Scientist: What is the target, and where does the binder sit?

Colleague: It is adenylate kinase from Pseudomonadota. A 92-residue minibinder lies against one of its strands and the neighbouring helices and loops. Every structure and binding outcome here is computed, not measured.

Scientist: The target sequence is: MSQCVVAFTGISGVGKTTFLKKFAEQMVFQHITGGSLIAAAKNTALDGRDDLRYSNLDENQRLLIEGFALTRNSYAEVIIMDGHVVIDDGKRLTKIPSGVFKALGVTAMVHLEADPTRIAENRSEDTARSRPKYSTEILGQQQDTSRWHAHTIAEELRIGFNIVTHNDVAYLATLLEGTPSD

The starting binder is: MKEEIKKGPDSIVYIFKSDQGELVIEETKDYIELELYINGELVDEMVFSHKFLRKRGITPEEFLEETKEIARNIEDYGQFISRAFRVFARRR

Folding the sequences together gives this model.
Amino acid sequence: MSQCVVAFTGISGVGKTTFLKKFAEQMVFQHITGGSLIAAAKNTALDGRDDLRYSNLDENQRLLIEGFALTRNSYAEVIIMDGHVVIDDGKRLTKIPSGVFKALGVTAMVHLEADPTRIAENRSEDTARSRPKYSTEILGQQQDTSRWHAHTIAEELRIGFNIVTHNDVAYLATLLEGTPSD
Amino acid sequence: MKEEIKKGPDSIVYIFKSDQGELVIEETKDYIELELYINGELVDEMVFSHKFLRKRGITPEEFLEETKEIARNIEDYGQFISRAFRVFARRR
């Protein structure tokens, strides 16, 4: 049985949670976040099993790889790795190297996109977070950067790349049901 | 082990707490979601659509009751989601 490991990406405010709630009506999948992988790695004693080939990655990237090895359900046909390809720390936008996605065994790259106006609205409605307010123009530029980096990762890994919007939930479900990993 | 139920407008959440962490089962109209928390952090999550449960010959009600029984009796919380998946998988 082959396993579809999807890097499900998109910038903050694009609505990944909303998309995945609708996707949950269509599929059986393991849902994994960067945070959950780091938590899993930190709550187990992985140091004695750490693979030295990853020693040149930063600590968070190493924890992601170790956490996935711990939590990956070998029997799940679809794994949704809910995350980012770029990280905004408020001062700069950092691209995650394709080697991280290769080590995680990603077999498909999906980028969720939305109108920058909608992204801005979603970010302003999230009162639980103290975040800078970016213009729709800047949000569009961040989404473009994220998209192109996701595409670059997919090219380097020789895997499929799909851009989806909130109208494409059923399309994605159908695509993943019919994708063999031979 | 403590068992807790939280009812919301669109879901019922069953929580099983021990010194190992928390097992969470969320029942909605359209899917069942299983979660594992250790030290307050979500470390694993699996989603089972009602559509796929029925396709495999198990009703959402049957799956829910079997996963609750697993949560009540499981010795190693780290094995919860894989044990629950075996309920789904054996209905081929």

What holds them together?

Colleague: The binder's fifth strand pairs with the target through backbone hydrogen bonds, from binder Glu45, Val47 and Ser49 to target His31, Phe29 and Met27. Side chains from the binder's fourth and fifth strands and its first and third helices pack around this seam.

Scientist: What does L42E/V43I do, on the fifth strand?

Colleague: That design ranks worse than the start. Binder Leu42 grazes target Ser36 and Ala39, while glutamate brushes only Ser36. Isoleucine at 43 packs against target Ala39 and Ala40, as valine does. Elsewhere, binder Phe85 gains target Asn73, and binder Met46 loses target Ala76. The new charge may be the cost, but neither mutation is isolated.

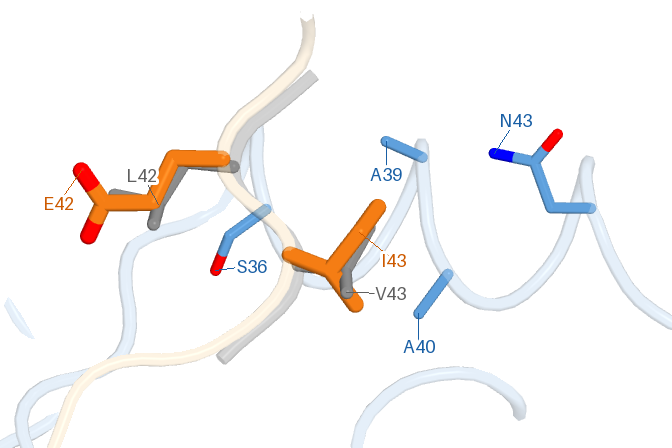
L42E/V43I beside target Ser36, Ala39, Ala40 and Asn43, with old side chains gray, new ones orange and target residues blue. Dashes in these pictures mark polar contacts in a single prediction; a bond that most other predictions lack is treated as absent in the text.

Scientist: And S82V, in the third helix?

Colleague: It scores far below the start. Binder Ser82 has no consistent contact with the target, yet with valine the binder cannot be placed reliably. The contacts don't explain this.

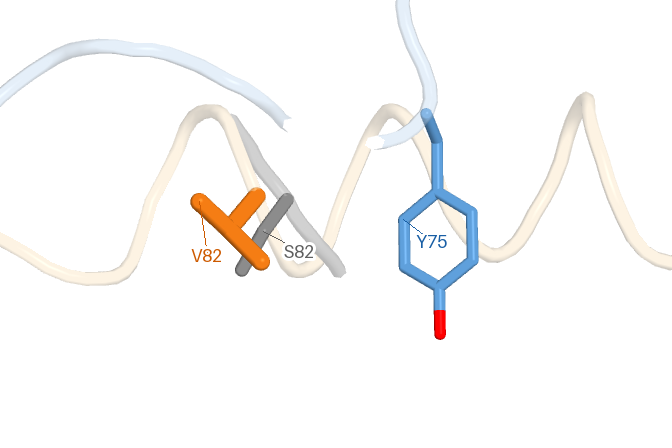
S82V with target Tyr75.

Scientist: How does F48W/R92W fare?

Colleague: It is predicted to bind much more weakly, with no dependable pose. Binder Phe48, on the pairing strand, rests against target Val28, while binder Arg92, at the chain's end, has no steady partner. Tryptophan may be too bulky at 48, though either mutation could be responsible.

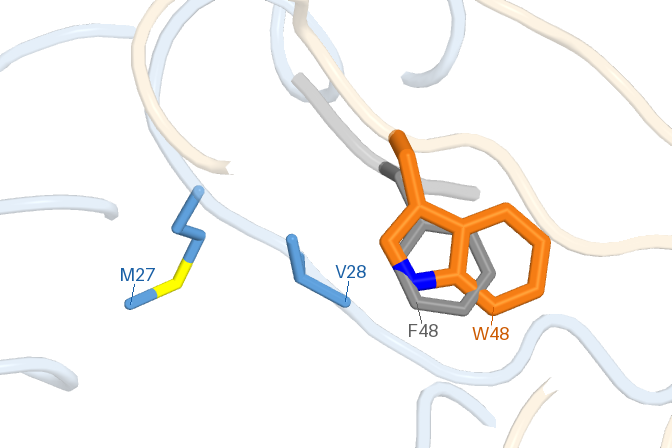
F48W with target Met27 and Val28.

Scientist: What about R56I/R92I?

Colleague: This design ranks far worse, and its placement is uncertain. Binder Arg56, in the first helix, forms a salt bridge with target Glu77, which isoleucine cannot do. That loss is a plausible cause, but the mutation at the binder's tail may contribute.

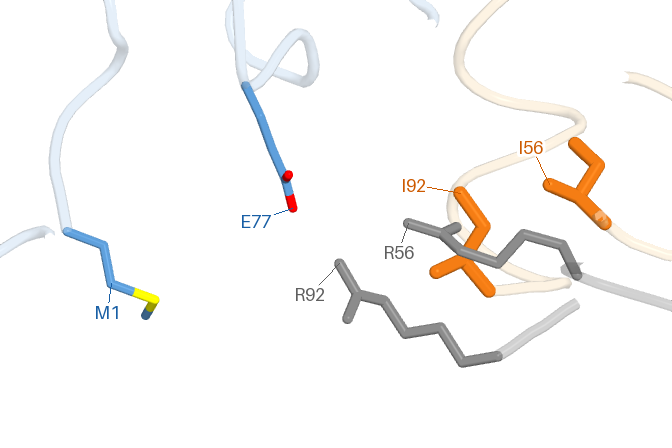
R56I/R92I with target Met1 and Glu77.

Scientist: And E41D/F88R?

Colleague: It scores far below the start, without a settled pose. Binder Glu41, on the fifth strand, lies against target Ala39, and binder Phe88, in the third helix, against target Val28. Aspartate has a shorter reach, and arginine would bring charge to a nonpolar contact. Either might hurt.

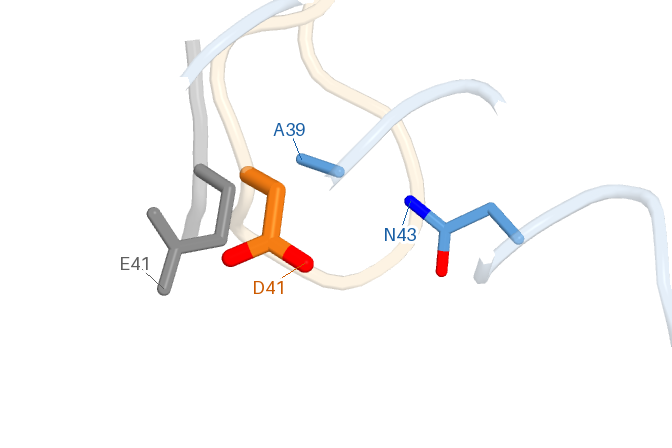
E41D with target Ala39 and Asn43.

Scientist: What happens with Y31E, on the fourth strand?

Colleague: Predicted binding is much weaker, and no clear arrangement emerges. Binder Tyr31 covers target Ala24. An aromatic ring probably suits that methyl group better than a carboxylate, which prefers water.

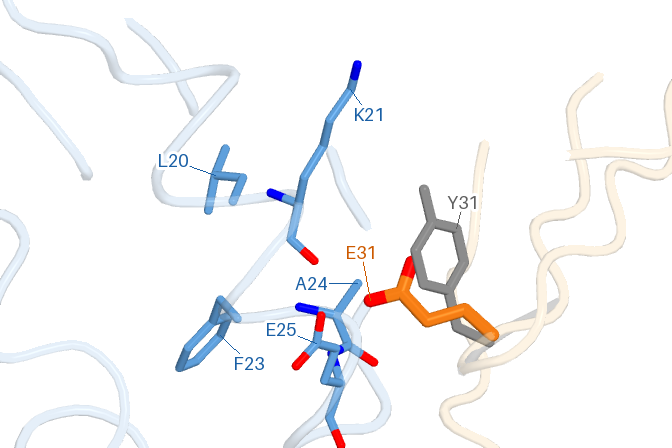
Y31E laid onto the earlier design's pose, with target Lys21, Ala24 and Glu25.

Scientist: What does E41I do by itself?

Colleague: It ranks far worse, with no reliable placement. Isoleucine might seem a natural partner for target Ala39, so the contact that binder Glu41 makes there doesn't explain it. Perhaps the position needs glutamate's length and flexibility.

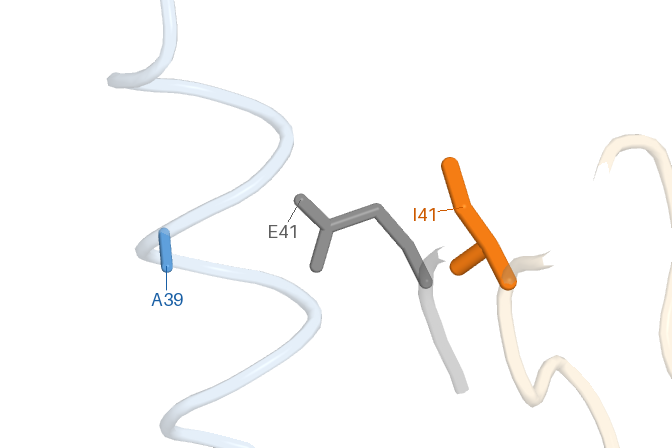
E41I with target Ala39.

Scientist: And M46N, in the middle of the pairing strand?

Colleague: The design scores far below the start and has no convincing pose. Binder Met46 nestles against target Phe29, Gln30 and Ala76. Short, polar asparagine probably cannot replace that flexible, nonpolar packing.

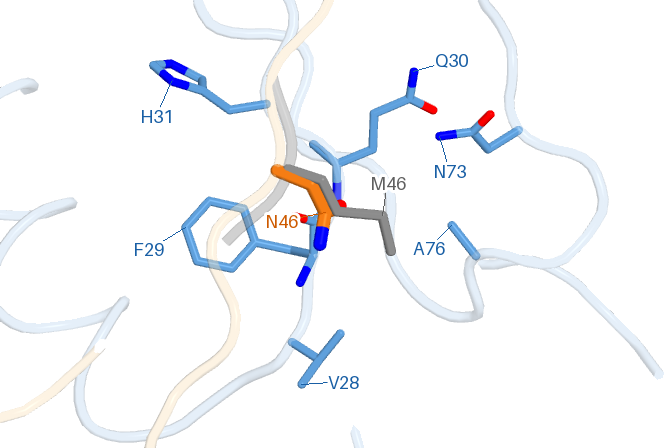
M46N laid onto the earlier design's pose, with target Phe29, Gln30 and Ala76.

Scientist: How about V43E?

Colleague: It is predicted to bind much more weakly, and its position on the target is unclear. Binder Val43 sits against target Ala39 and Ala40. Their methyl groups offer a charge nothing to pair with, which likely disfavors glutamate.

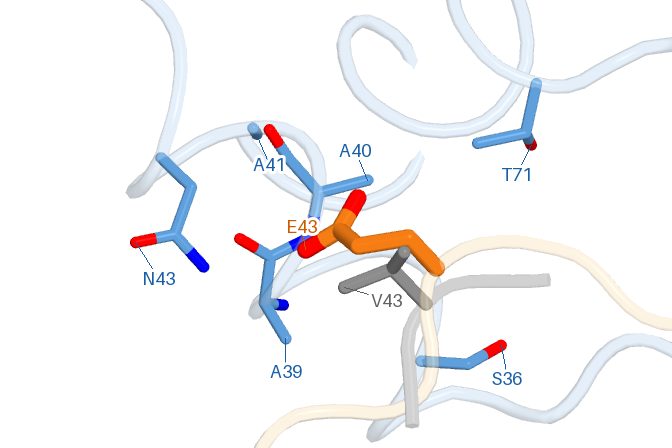
V43E laid onto the earlier design's pose, with target Ala39, Ala40 and Thr71.

Scientist: And L42F?

Colleague: That ranks far worse, with no trustworthy pose. Binder Leu42 only skims target Ser36 and Ala39, so its contacts hardly account for the drop. A rigid ring may fit poorly there.

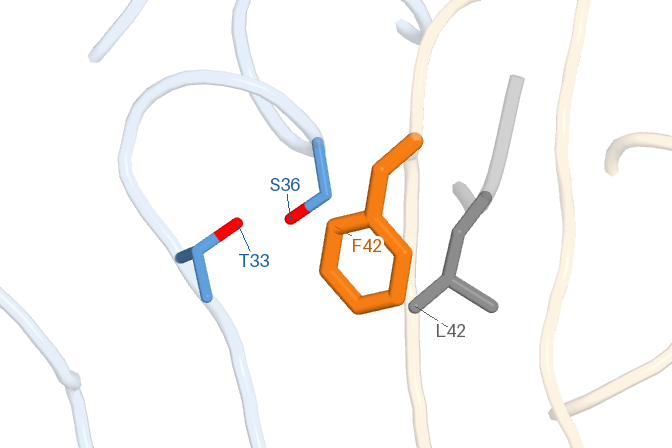
L42F with target Thr33 and Ser36.

Scientist: What does F52W do, in the first helix?

Colleague: It ranks far better and becomes the running best. Binder Phe52 lies against target Gln26 and Val28. Tryptophan keeps Val28, adds packing with target Met27 and Glu177, and hydrogen-bonds to the backbone of Gln26, something phenylalanine's ring has no NH group to do. Nearby, binder Ser49 now meets target Gln26, and binder Lys51 gains a hydrogen bond to Gln26 and a salt bridge with Glu177. The gain may come from this whole neighbourhood adjusting, and need not rest on the new ring itself.

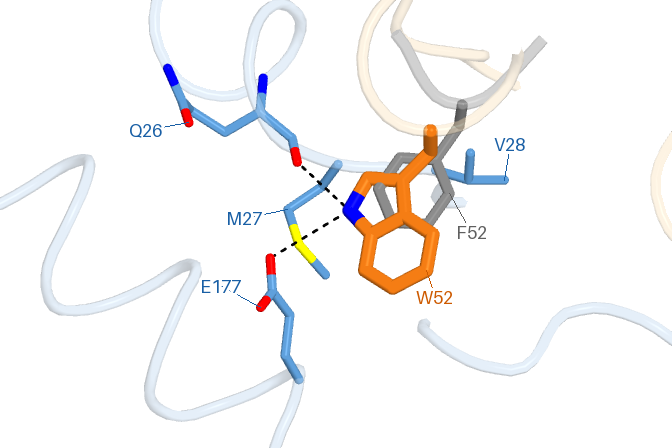
F52W with target Gln26, Met27, Val28 and Glu177.

Scientist: With F52W carried forward, what about V47Q?

Colleague: It scores far below the running best, and the pose becomes doubtful. Binder Val47 packs against target Ala24 and Phe29 while pairing with Phe29's backbone. Valine is nonpolar and favors strands, so glutamine may upset both roles.

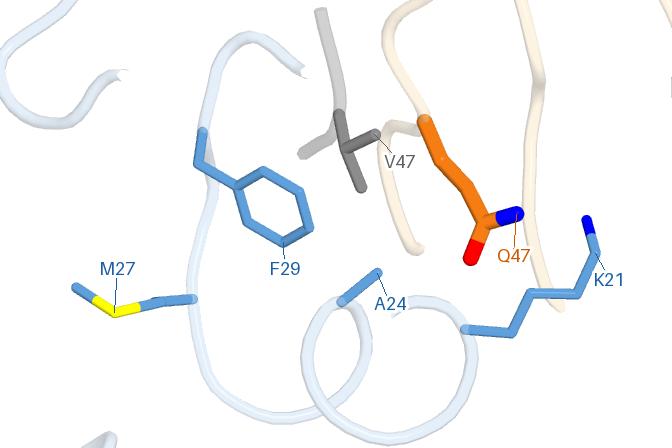
V47Q with target Lys21, Ala24, Met27 and Phe29.

Scientist: And D30N/V43I?

Colleague: This design is predicted to bind more tightly, and both mutations join the running best. Binder Asp30, in a loop, sits close to the like-charged target Glu25. Asparagine keeps the packing without the charge. Binder Val43 only brushes target Thr71 in the F52W design, whereas isoleucine packs against target Ala39 and Ala40. Reduced repulsion, restored packing or both could help. V43I also appears in the design with L42E that ranks worse, so it guarantees nothing.

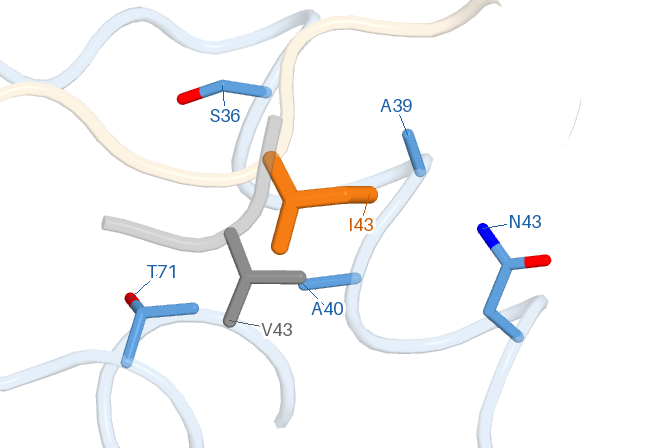
V43I with target Ala39, Ala40 and Thr71.

Scientist: How does F85P/F88H fare, in the third helix?

Colleague: It ranks far worse than the running best, with no credible placement. Binder Phe85 rests on target Tyr75 and Ala76, and binder Phe88 on target Val28. Proline removes a ring and can disrupt the helix, while histidine is smaller and more polar than phenylalanine. Either could undermine this flank.

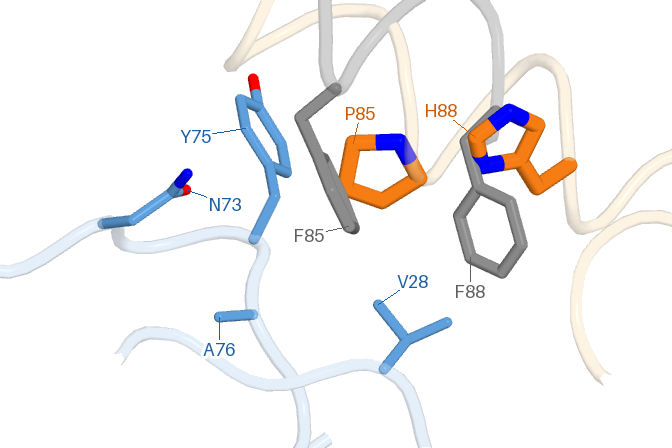
F85P/F88H laid onto the earlier design's pose, with target Val28, Asn73, Tyr75 and Ala76.

Scientist: What about M46Q?

Colleague: Binding is predicted to be much weaker, and the pose is unresolved. In the running best, binder Met46 contacts target Phe29 and Ala76. Glutamine roughly matches methionine's length yet fares like asparagine, suggesting that polarity is the trouble.

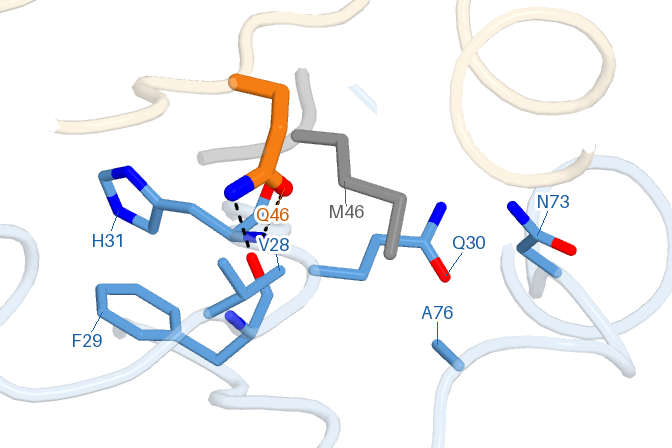
M46Q with target Phe29, Gln30 and Ala76.

Scientist: And E45K/S82E?

Colleague: It scores above the running best and replaces it. At binder position 45, lysine keeps the backbone pairing and packing with target His31 but loses glutamate's additional hydrogen bond to it. Binder position 82 trades a faint touch on target Asn73 for one on Tyr75, and binder Ile38 regains packing against target Asn43. These contacts don't clearly explain the gain, and neither mutation can take the credit alone.

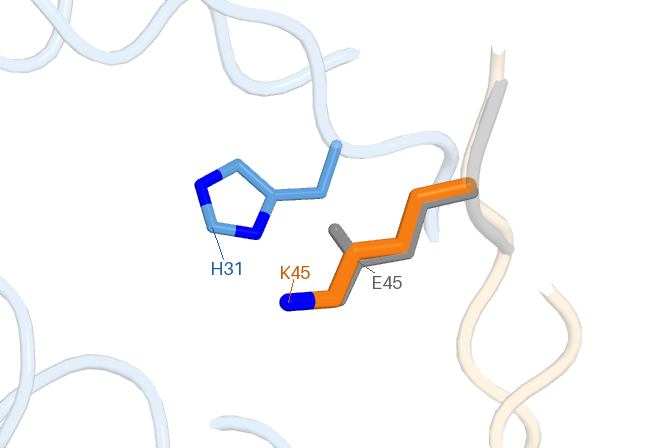
E45K with target His31.

Scientist: What does W52A do to that design?

Colleague: It ranks about the same, so the running best keeps tryptophan. Alanine just grazes target Val28, giving up the hydrogen bond to target Gln26 and the packing with Met27 and Glu177. Binder Lys51 loses its salt bridge, and binder Ile38 and Asn39 lose target Asn43. Meanwhile, target Tyr75 gains packing from binder Met46 and a backbone hydrogen bond with binder Glu82. Those contacts may compensate. In this background, the large ring appears dispensable.

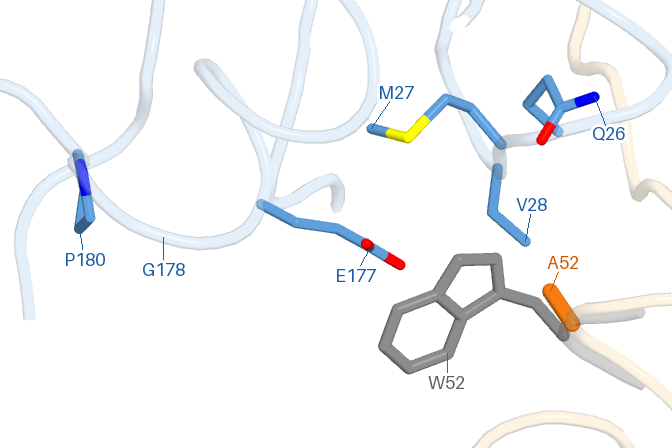
W52A with target Gln26, Met27, Val28 and Glu177.

Scientist: And I38K/R92H?

Colleague: It scores about level with the running best and is not carried forward. Binder Ile38, on the fourth strand, packs against target Asn43, which lysine scarcely reaches. Neither arginine nor histidine at binder position 92 holds a steady contact. The packing at 38 therefore seems to matter little.

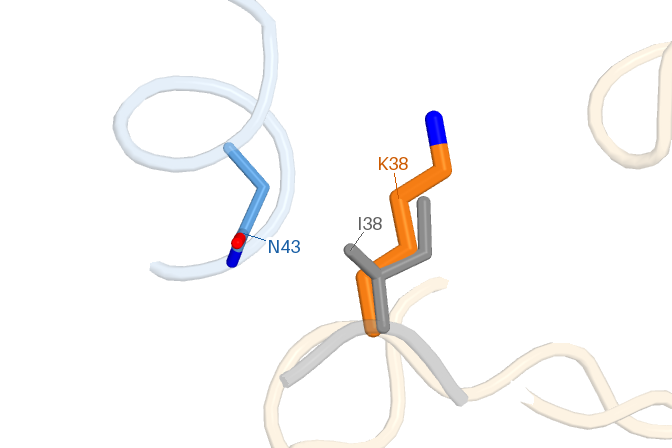
I38K with target Asn43.

Scientist: Which design is best overall?

Colleague: The one carrying D30N/V43I/E45K/F52W/S82E. It ranks far better than the start, and its interface is predicted with confidence. Its sequence is: MKEEIKKGPDSIVYIFKSDQGELVIEETKNYIELELYINGELIDKMVFSHKWLRKRGITPEEFLEETKEIARNIEDYGQFIERAFRVFARRR

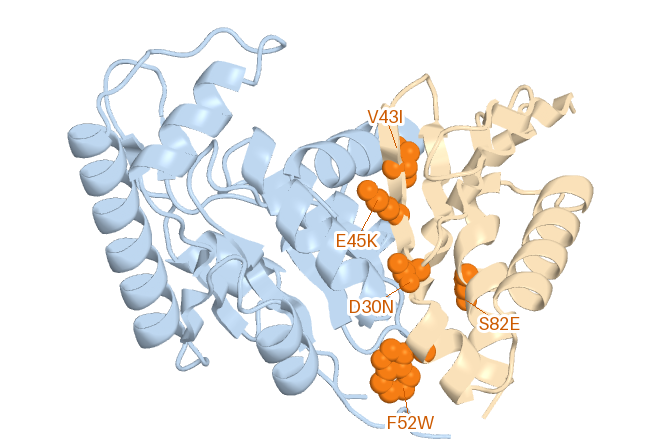
The whole final complex, with the target pale blue, the binder pale orange and side chains that differ from the start as orange spheres.

Scientist: So what does this target want from a binder?

Colleague: The predictions favor a strand whose positions 45, 47 and 49 pair with the backbone of target His31, Phe29 and Met27. They favor nonpolar side chains along it: binder Met46 and Val47 around target Phe29, and binder Ile43 against target Ala39 and Ala40. Binder Tyr31 covers target Ala24. Binder Phe48 and Phe88 meet target Val28, and binder Phe85 meets target Tyr75 and Ala76, though the evidence for these phenylalanines comes only from paired mutations.

At the edges, the favored binder has neutral Asn30 beside target Glu25, plus its own Lys45 and Glu82, none tested alone. Tryptophan outranks phenylalanine at binder position 52, although alanine does about as well as tryptophan in the later background.

The predictions argue against polar or charged replacements at binder positions 31, 43, 46 and 47. They also disfavor isoleucine at 41, phenylalanine at 42 and valine at 82, so a position with little target contact is not necessarily free to change.